The binder covers a patch of strands, loops and a short helical turn on an archaeal photosystem reaction center subunit H, possibly a single domain of that protein. The surface mixes aromatic and aliphatic side chains with charged ones. Nothing here has been tested at the bench: structures and changes in binding alike are model predictions.

Target sequence: MIKMLDEISRFSNMQVYTNQGVQLGTVENVVLDVTNSKVDALYISGTNPILVEDSVNLNVPYRWIQAVGDIIILKYFPGKVALKKETEEKVEEE

Starting design, an antibody Fv: VH: EVKLVESGGGLGQPGGSLRLSCATSGFPYDYGMNNWARQPPGKALEWLGFIDEYMYITTTEYSASVKGRFTISRDNSQGILYLQMNTLRAEDSATYYCARYDDVGMAYWGQGTSVTVSS VL: DVLMTQTPLSLPVSLGDQASISCRFSQSPSPFSLNYDIEWYLQKSGQSPKLLIYKVSNLASGVPDRFSGSGSGTDFTLKISRVEAEDLGVYYCFQDYNPPFTFGGGTKLEIK

Folding the sequences together gives this model.
Amino acid sequence: MIKMLDEISRFSNMQVYTNQGVQLGTVENVVLDVTNSKVDALYISGTNPILVEDSVNLNVPYRWIQAVGDIIILKYFPGKVALKKETEEKVEEE
Amino acid sequence: EVKLVESGGGLGQPGGSLRLSCATSGFPYDYGMNNWARQPPGKALEWLGFIDEYMYITTTEYSASVKGRFTISRDNSQGILYLQMNTLRAEDSATYYCARYDDVGMAYWGQGTSVTVSS
Amino acid sequence: DVLMTQTPLSLPVSLGDQASISCRFSQSPSPFSLNYDIEWYLQKSGQSPKLLIYKVSNLASGVPDRFSGSGSGTDFTLKISRVEAEDLGVYYCFQDYNPPFTFGGGTKLEIK
């Protein structure tokens, strides 16, 4: 594939779906990595409460995106997200 | 400089457990997508799973061959990726690799650690 | 799960030959899928795998331009225009399009 070019404003208001066909939300803004001249993430609003507790806004890194056309499809997304607290992690050590 | 080093391999017993570690360094901000893969002697590579974390959202995925028996986790303060291997089987004998996905693919791999499960 | 069939299993060559390795999906992914995301890796004897090609056709950093990738739909190909000794080893295709991710069965590129 030759270089794919697009305008940042095109992402605004695009619908975002999981790879299971569940609507996640709508792109409100684009997060840029200006040092490397690339898109870092999409800022998603109007999030589906089935997937996102309290329908809070969230960022989805560009690496999670499977396809960008008239809609955006993700490669994967956790089954349910609750932001604010680190996941439980067993920290045990030797 | 980006570096991954596996450790914790060795001899295991059927039904037993082992925990592998992958020390990761040189990655600044995004804890990213970290993968485990394995390769039995003389056989093909097999992807086992990943843990991917971005802005407090954490996702894990596993291959069918290890789902329910293996758990991937990460100690973010120390930058150590773990593979907890429970209910070991002879077919789990392999070289185990950790690999870090960057913008384009699994561009960073450790050197591997060997696991042998006695039959 | 989506199976990836890689052919041939073994590819004997002379140095300077062209080489072609195929990777085929067993079925289409989800009906919402627009593209496959295929990578190619080389594992030399006694070494860890190394990324060669990502997103079907893009060369990873430091990969010589004698390597190329192509394909669409369910069929993907890695080509080497002039095989060199450093190219010998086992080639794997990899899909990171839809979990669970999978490697192909490998193709051993070896001297005849």
């Amino acid at each position: 594939m030759i270089k794919m070019l697009d305008e940042i404003s095109r992402f605004s208001n695009m619908q975002v779906y999981t790879n299971q066909g569940v609507q996640l939300g709508t792109v409100e803004n684009v997060v840029l990595d200006v040092t490397n001249s690339k898109v870092d993430a999409l800022y998603i609003s109007g999030t589906n409460p089935i997937l996102v507790e309290d329908s809070v806004n969230l960022n989805v890194p560009y690496r999670w995106i499977q396809a960008v056309g008239d809609i955006i499809i993700l490669k994967y997304f956790p089954g349910k997200v609750a932001l604010k607290k680190e996941t439980e992690e067993k920290v045990e050590e030797e | 400089e980006v570096k991954l080093v596996e450790s914790g391999g060795g001899l295991g017993q059927p039904g037993g457990s082992l925990r592998l570690s992958c020390a990761t360094s040189g990655f600044p901000y995004d804890y990213g997508m970290n993968n485990w893969a394995r390769q039995p002697p003389g056989k093909a590579l097999e992807w086992l799973g990943f843990i991917d974390e971005y802005m407090y959202i954490t996702t894990t995925e596993y291959s069918a061959s290890v789902k329910g028996r293996f758990t991937i986790s990460r100690d973010n303060s120390q930058g150590i990726l773990y593979l907890q291997m429970n209910t070991l089987r002879a077919e789990d004998s392999a070289t185990y690799y950790c690999a870090r996905y960057d913008d384009v693919g699994m561009a960073y791999w450790g050197q591997g650690t060997s696991v042998t499960v006695s039959s | 799960d989506v199976l990836m069939t890689q052919t041939p299993l073994s590819l004997p060559v002379s140095l300077g030959d062209q080489a072609s390795i195929s990777c085929r999906f067993s079925q289409s992914p989800s009906p919402f899928s627009l593209n496959y995301d295929i990578e190619w890796y080389l594992q030399k004897s006694g070494q860890s795998p190394k990324l060669l090609i990502y997103k079907v056709s893009n060369l990873a950093s430091g990969v010589p331009d004698r390597f190329s990738g192509s394909g669409s739909g369910t069929d993907f190909t890695l080509k080497i225009s002039r095989v060199e000794a450093e190219d010998l080893g086992v080639y794997y295709c990899f899909q990171d399009y839809n979990p669970p991710f999978t490697f192909g069965g490998g193709t051993k590129l070896e001297i005849k």

Binder residues carry H: for the heavy chain or L: for the light chain, and target residues have no prefix. Numbering runs sequentially along each chain rather than by an antibody scheme. At the start, CDR-H2 lies against Arg63, Trp64 and Tyr76, while the light chain reaches Gln66 and Lys75. Each mutant is made from the best design so far and compared with it.

The first mutant is H:Tyr101Asp, at a CDR-H3 tyrosine that only grazes Lys75. Predicted binding is about the same, and the starting design stays. The aspartate finds no lasting partner, although nearby H:Asp103 gains a salt bridge to Arg63. The tyrosine seems to contribute little.

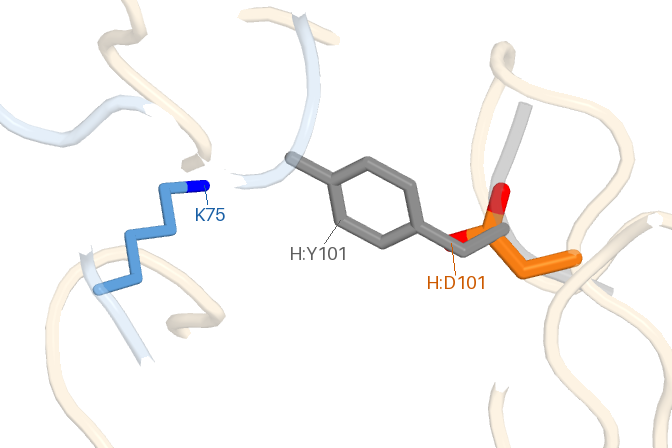
H:Tyr101Asp near Lys75, with the old side chain gray, the new one orange and target residues blue. Throughout, dashed lines are the polar contacts of just the one model drawn; the description keeps to bonds found in a majority of the models.

H:Phe50His changes a CDR-H2 ring that rests against Tyr76. The mutant is a poorer predicted binder and is dropped. Histidine still touches Tyr76 and adds a hydrogen bond, but the binder shifts, parting H:Asp52 from Tyr76 and H:Ile57 from Trp64. The larger, nonpolar phenyl ring probably seats this loop better.

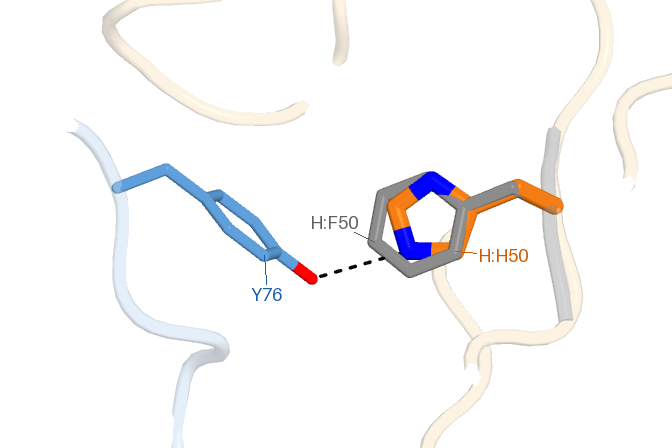
H:Phe50His beside Tyr76, with the designs superimposed.

H:Thr58Ile, H:Tyr101Gln and H:Asp103Tyr come together. The threonine brushes Pro78, the tyrosine brushes Lys75, and the aspartate forms a salt bridge with Lys38. This combination is a far poorer predicted binder. H:Tyr103 leans on Tyr62 instead, the other new residues make little contact, and the binder moves. Losing the charge pair may matter, but no mutation is isolated.

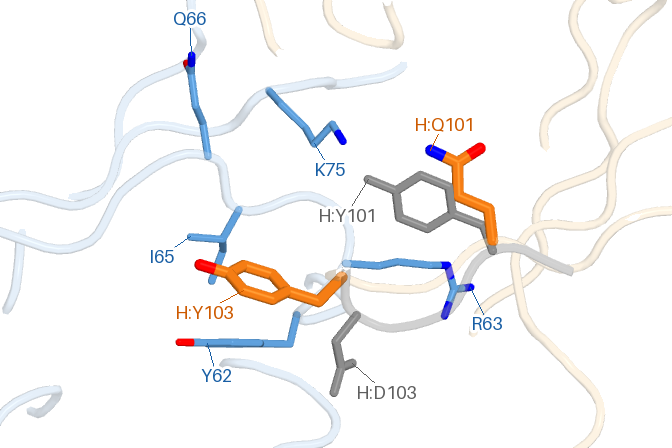
H:Asp103Tyr and H:Tyr101Gln with Tyr62, Arg63 and Lys75, in an overlay.

H:Tyr54Ile replaces a CDR-H2 tyrosine that hydrogen-bonds to Asp40 and lies against Ala41, Asn59 and Pro61. On its own, it gives a far poorer predicted binder, with no reliable placement on the target. A short, branched side chain presumably cannot cover the surface that a flat ring spans.

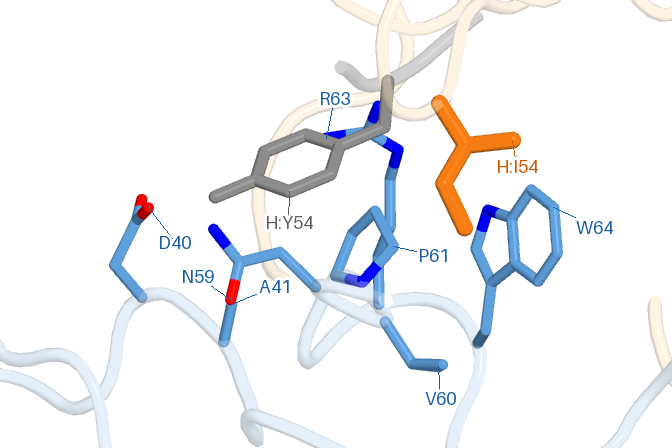
H:Tyr54Ile with Asp40, Ala41, Asn59 and Pro61.

H:Phe50Tyr and H:Tyr54Leu alter both the ring against Tyr76 and the ring beside Pro61. The result is a much poorer predicted binder. In a shifted complex, H:Tyr50 hardly reaches Tyr76, and H:Leu54 touches Pro61 and Trp64 but leaves Asp40, Ala41 and Asn59. Either mutation could be responsible, though the leucine echoes the isoleucine result.

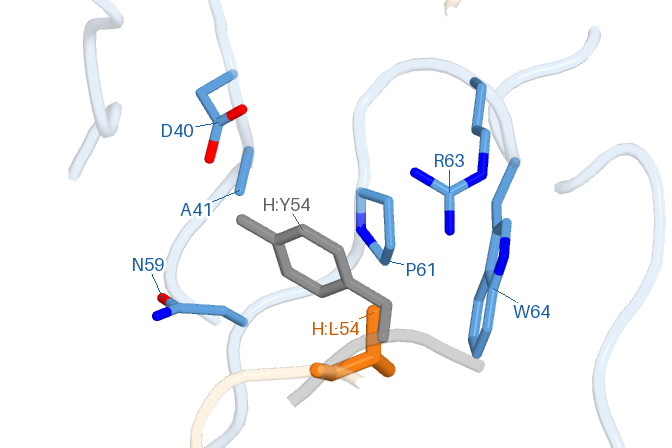
H:Tyr54Leu among Asp40, Asn59, Pro61 and Trp64.

L:Asp96Ser changes a CDR-L3 residue that holds Lys75 through a salt bridge and a backbone hydrogen bond. The mutant is a better predicted binder and becomes the best design so far. Serine keeps the backbone bond, and CDR-L1 gains contacts: L:Phe32 pairs its backbone with that of Val68, and L:Leu34 settles against Tyr62 and Val68. Since L:Asp37 also pairs with Lys75, the second acid may be dispensable, and removing it may let the neighboring loop fit more closely.

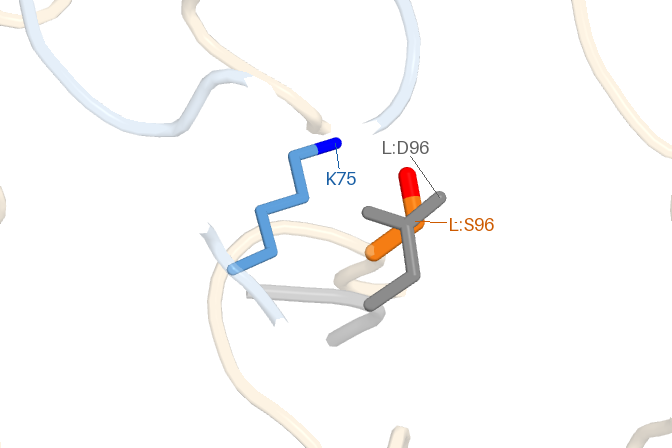
L:Asp96Ser next to Lys75.

The next mutant combines H:Tyr29Val, H:Tyr54Phe and L:Phe32Asn. H:Tyr29 has no stable target contact, H:Tyr54 bonds to Asp40 from its place by Pro61, and L:Phe32 touches Gly69 alongside its backbone bond to Val68. Together they make a far poorer predicted binder. The Fv shifts, H:Phe54 retains only Asn59 and Pro61, and L:Asn32 loses Val68 and merely skims Gln66. Both chains lose footholds, so the cause is hard to assign.

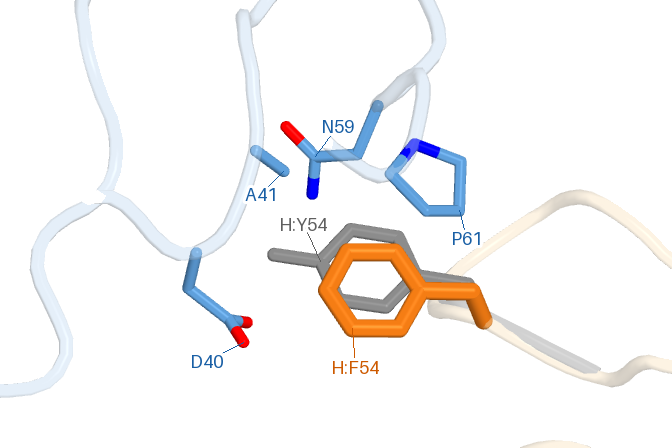
H:Tyr54Phe with Asp40, Ala41, Asn59 and Pro61, in an overlay.

H:Asp103Gln and L:Asn98His replace the salt-bridge partner of Lys38 and a hydrogen-bond partner of Gln66. A far poorer predicted binder results. Glutamine lies against Lys38 and Tyr62 but offers no charge, histidine only brushes Asn19 and Lys75, and the new CDR-L1 contacts vanish as the binder moves. Either lost polar link might have helped set its orientation.

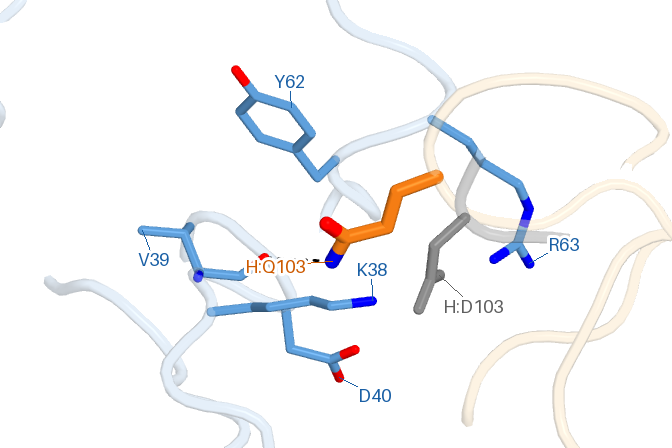
H:Asp103Gln near Lys38 and Tyr62.

H:Tyr54Phe, H:Ile57Leu and L:Asn98Val affect the hydrogen bonds to Asp40 and Gln66, plus an isoleucine nestled among Leu58, Trp64, Pro78 and Val81. This mutant is also a much poorer predicted binder. With the Fv displaced, H:Phe54 keeps only Asn59, H:Leu57 keeps Leu58 and Val81, and L:Val98 rests on Lys75. Leucine's different branching may fit the hollow less well, though the other mutations could equally explain the result.

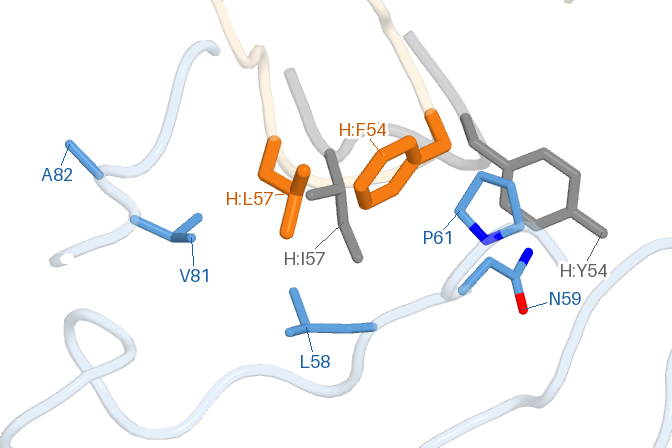
H:Tyr54Phe and H:Ile57Leu with Leu58, Asn59 and Val81, in an overlay.

H:Phe50Tyr is paired with H:Asp52Met. The phenylalanine contacts Tyr76, while the aspartate forms a salt bridge with Arg63 and hydrogen bonds with Trp64 and Tyr76. The pair yields a far poorer predicted binder that the model cannot place with confidence. Methionine cannot reproduce the carboxylate's polar network, a plausible cause, although H:Tyr50 may share the blame.

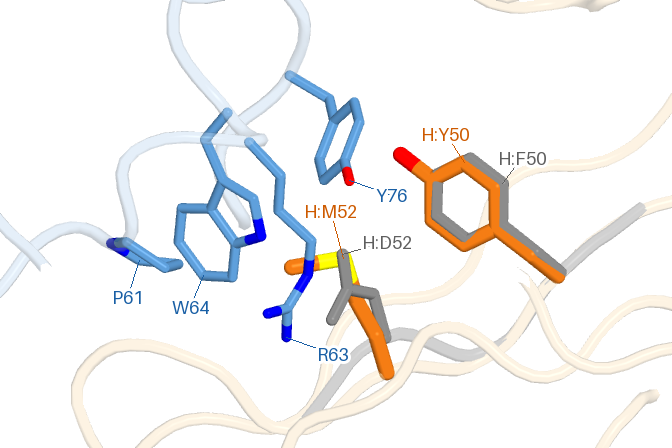
H:Asp52Met and H:Phe50Tyr with Arg63, Trp64 and Tyr76, in an overlay.

H:Asp52Ile, L:Asp37Thr and L:Phe101His change the acids that pair with Arg63 and Lys75, along with a ring that grazes Tyr76. The mutant is a far poorer predicted binder, again without a dependable docking position. Removing charge partners from both chains probably costs more than changing the marginal ring.

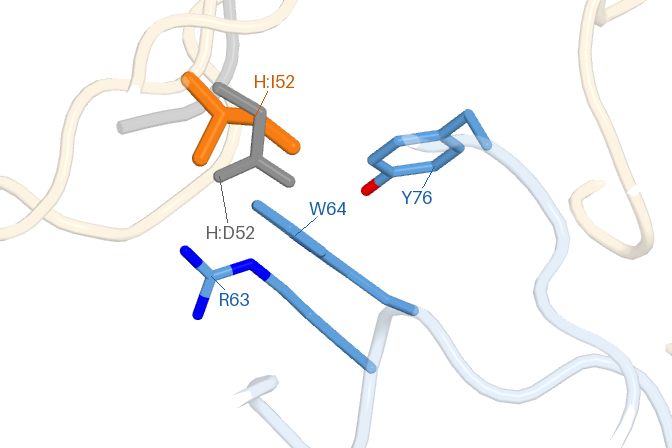
H:Asp52Ile with Arg63, Trp64 and Tyr76, in an overlay.

H:Ile57Val, L:Tyr97Ser and L:Phe101Ser all shrink side chains. The isoleucine fills the hollow by Trp64, the tyrosine lies on Gln66 and bonds to it through the backbone, and the phenylalanine skims Tyr76. The mutant is neither a better nor a poorer predicted binder to any clear degree, and is not kept. Valine reaches the same residues as isoleucine, and L:Ser97 preserves the backbone bond, suggesting that the two light-chain rings add little. A shift that separates H:Asp52 from Tyr76 is tolerated here.

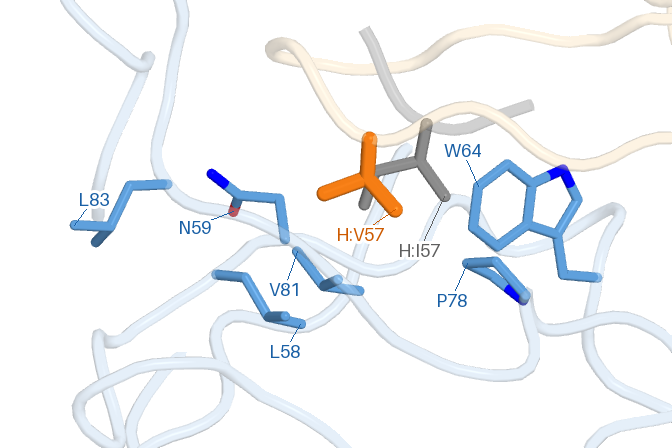
H:Ile57Val among Leu58, Trp64, Pro78 and Val81.

H:Asp103Ser, L:Ser33Asp and L:Asp37Met replace the acids paired with Lys38 and Lys75, and a serine at the edge of Gln66 and Ala67. Here the outcome is a far poorer predicted binder. Each new side chain makes only glancing contact, and both salt bridges disappear. Their loss is the likeliest explanation, though the added charge on CDR-L1 may contribute.

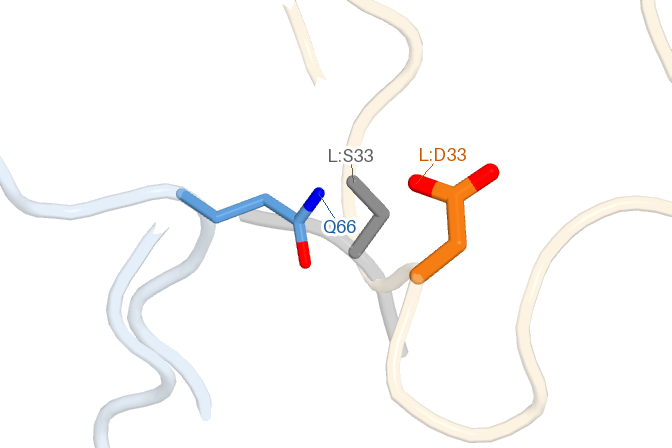
L:Ser33Asp near Gln66, in an overlay.

H:Tyr54Leu, L:Leu34Phe and L:Tyr97Leu change the ring by Pro61, a leucine tucked against Tyr62, Ile65 and Val68, and the ring on Gln66. They produce a much poorer predicted binder. H:Leu54 touches only Pro61, L:Leu97 stays on Gln66 without the backbone bond, and L:Phe34 ends up on Ala67 as the Fv shifts. Phenylalanine may be too bulky for the leucine's niche, but the missing ring at H:54 could suffice.

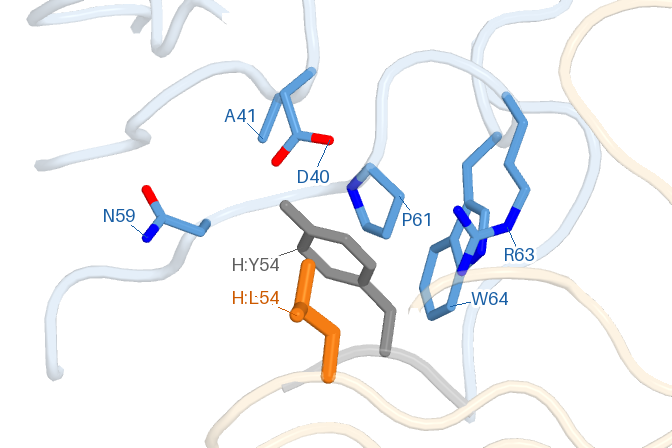
H:Tyr54Leu with Asp40, Ala41, Asn59 and Pro61.

H:Tyr101Glu replaces a tyrosine that now has no consistent target contact. Predicted binding is essentially unchanged, so the best design so far stands. Glutamate approaches Arg63 without forming a salt bridge. As with aspartate, a nearby opposite charge is apparently not enough.

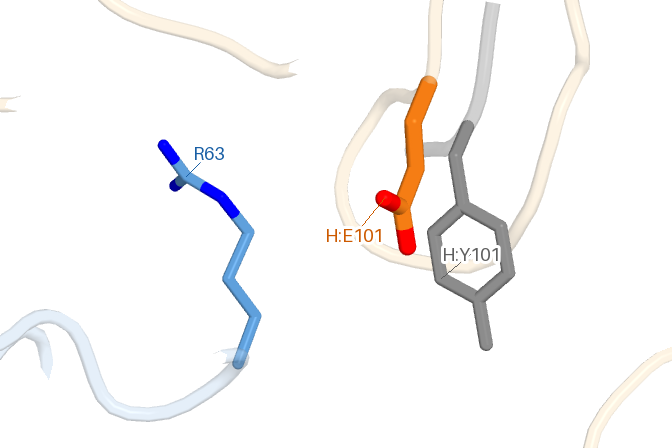
H:Tyr101Glu near Arg63.

H:Tyr54Phe and L:Phe32Asn return, this time with L:Pro99Val. The tyrosine bonds to Asp40, the phenylalanine sits at Val68 and Gly69, and the proline contacts Lys75 and Tyr76. This mutant is a better predicted binder, and all three mutations are carried forward. H:Phe54 spreads across Ala41, Asn59, Pro61 and Trp64, L:Asn32 keeps the backbone bond to Val68, and L:Val99 rests on Tyr76. The Asp40 hydrogen bond is therefore not essential. The contrast with the earlier mutant containing H:Tyr29Val shows that context matters; L:Val99 may help the loops settle, but it is never tested alone.

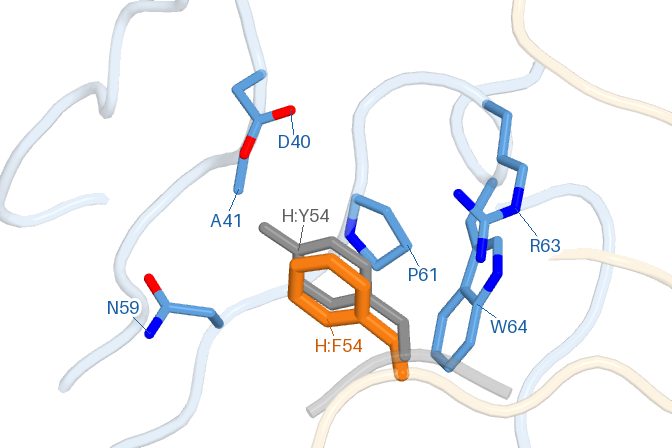
H:Tyr54Phe with Ala41, Asn59, Pro61 and Trp64.

H:Met33Gln and H:Tyr56Gly change a CDR-H1 methionine that grazes Arg63 and Tyr76, and a CDR-H2 tyrosine that bonds to the Asn57 backbone and lies on Val81 and Lys84. The pair gives a better predicted binder and becomes the best design so far. H:Gln33 hydrogen-bonds to Tyr76, while H:Gly56 just brushes Leu83. H:Phe54 also reaches Val60, H:Thr59 reaches Pro78, and L:Leu34 gains a backbone bond with Gln66. The new polar partner, a more flexible CDR-H2, or both may explain the gain.

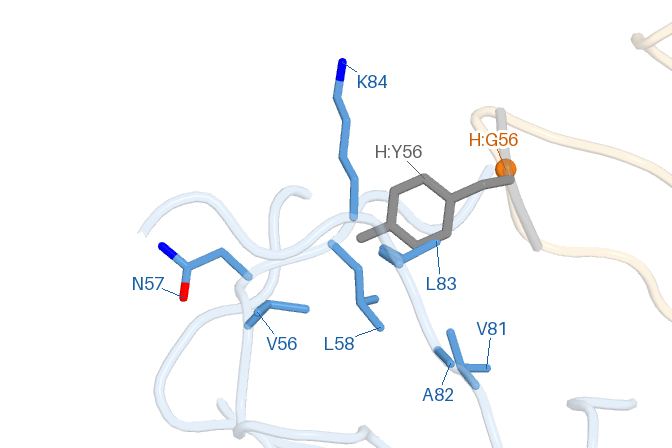
H:Tyr56Gly with Asn57, Val81, Leu83 and Lys84.

H:Tyr29Val and L:Leu34Val alter a tyrosine with no firm target contact and the leucine that meets Tyr62, Ile65, Gln66 and Val68. The mutant is a comparable predicted binder and is not adopted. H:Val29 remains unengaged, while L:Val34 preserves the leucine's contacts, backbone bond included. A smaller aliphatic side chain seems sufficient for this niche.

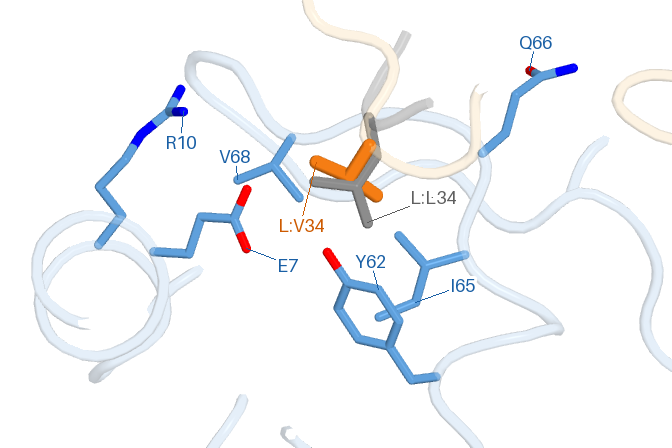
L:Leu34Val among Tyr62, Ile65, Gln66 and Val68.

The best design overall carries H:Met33Gln, H:Tyr54Phe, H:Tyr56Gly, L:Phe32Asn, L:Asp96Ser and L:Pro99Val. It is a far better predicted binder than the starting design, and its interface is modelled with confidence.

Final design: VH: EVKLVESGGGLGQPGGSLRLSCATSGFPYDYGQNNWARQPPGKALEWLGFIDEFMGITTTEYSASVKGRFTISRDNSQGILYLQMNTLRAEDSATYYCARYDDVGMAYWGQGTSVTVSS VL: DVLMTQTPLSLPVSLGDQASISCRFSQSPSPNSLNYDIEWYLQKSGQSPKLLIYKVSNLASGVPDRFSGSGSGTDFTLKISRVEAEDLGVYYCFQSYNVPFTFGGGTKLEIK

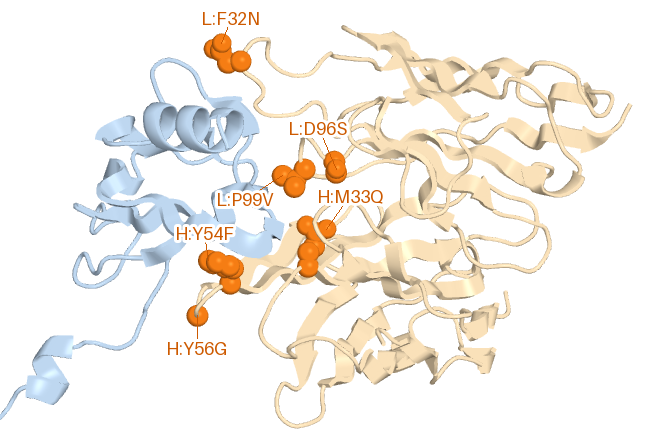
The whole final complex, with the target pale blue, the binder pale orange and side chains that differ from the start as orange spheres.

Against this target, the predictions favor an interface built around CDR-H2. They point to aspartate at H:52 for Arg63, Trp64 and Tyr76, an aromatic ring at H:54 over Asn59 and Pro61, and isoleucine or valine at H:57 in the hydrophobic hollow beside Trp64. Around Tyr76 they favor phenylalanine at H:50, and the best design adds glutamine at H:33 and valine at L:99.

On the light chain, the predictions favor backbone hydrogen bonds to Gln66, Lys75 and Val68, with leucine or valine at L:34 and asparagine at L:98. Lys75 appears best served by aspartate at L:37 with serine at L:96. Large rings seem unnecessary at H:56, H:101, L:32, L:97 and L:101.

The predictions argue against aliphatic side chains at H:54, histidine at H:50 and hydrophobic replacements for H:Asp52. They also discourage replacing L:Asp37, L:Asn98 or H:Asp103, although the last is not among the final design's steady contacts. The evidence for these three positions and for H:52 comes only from combined mutations, so it is less certain than the evidence for H:50 and H:54.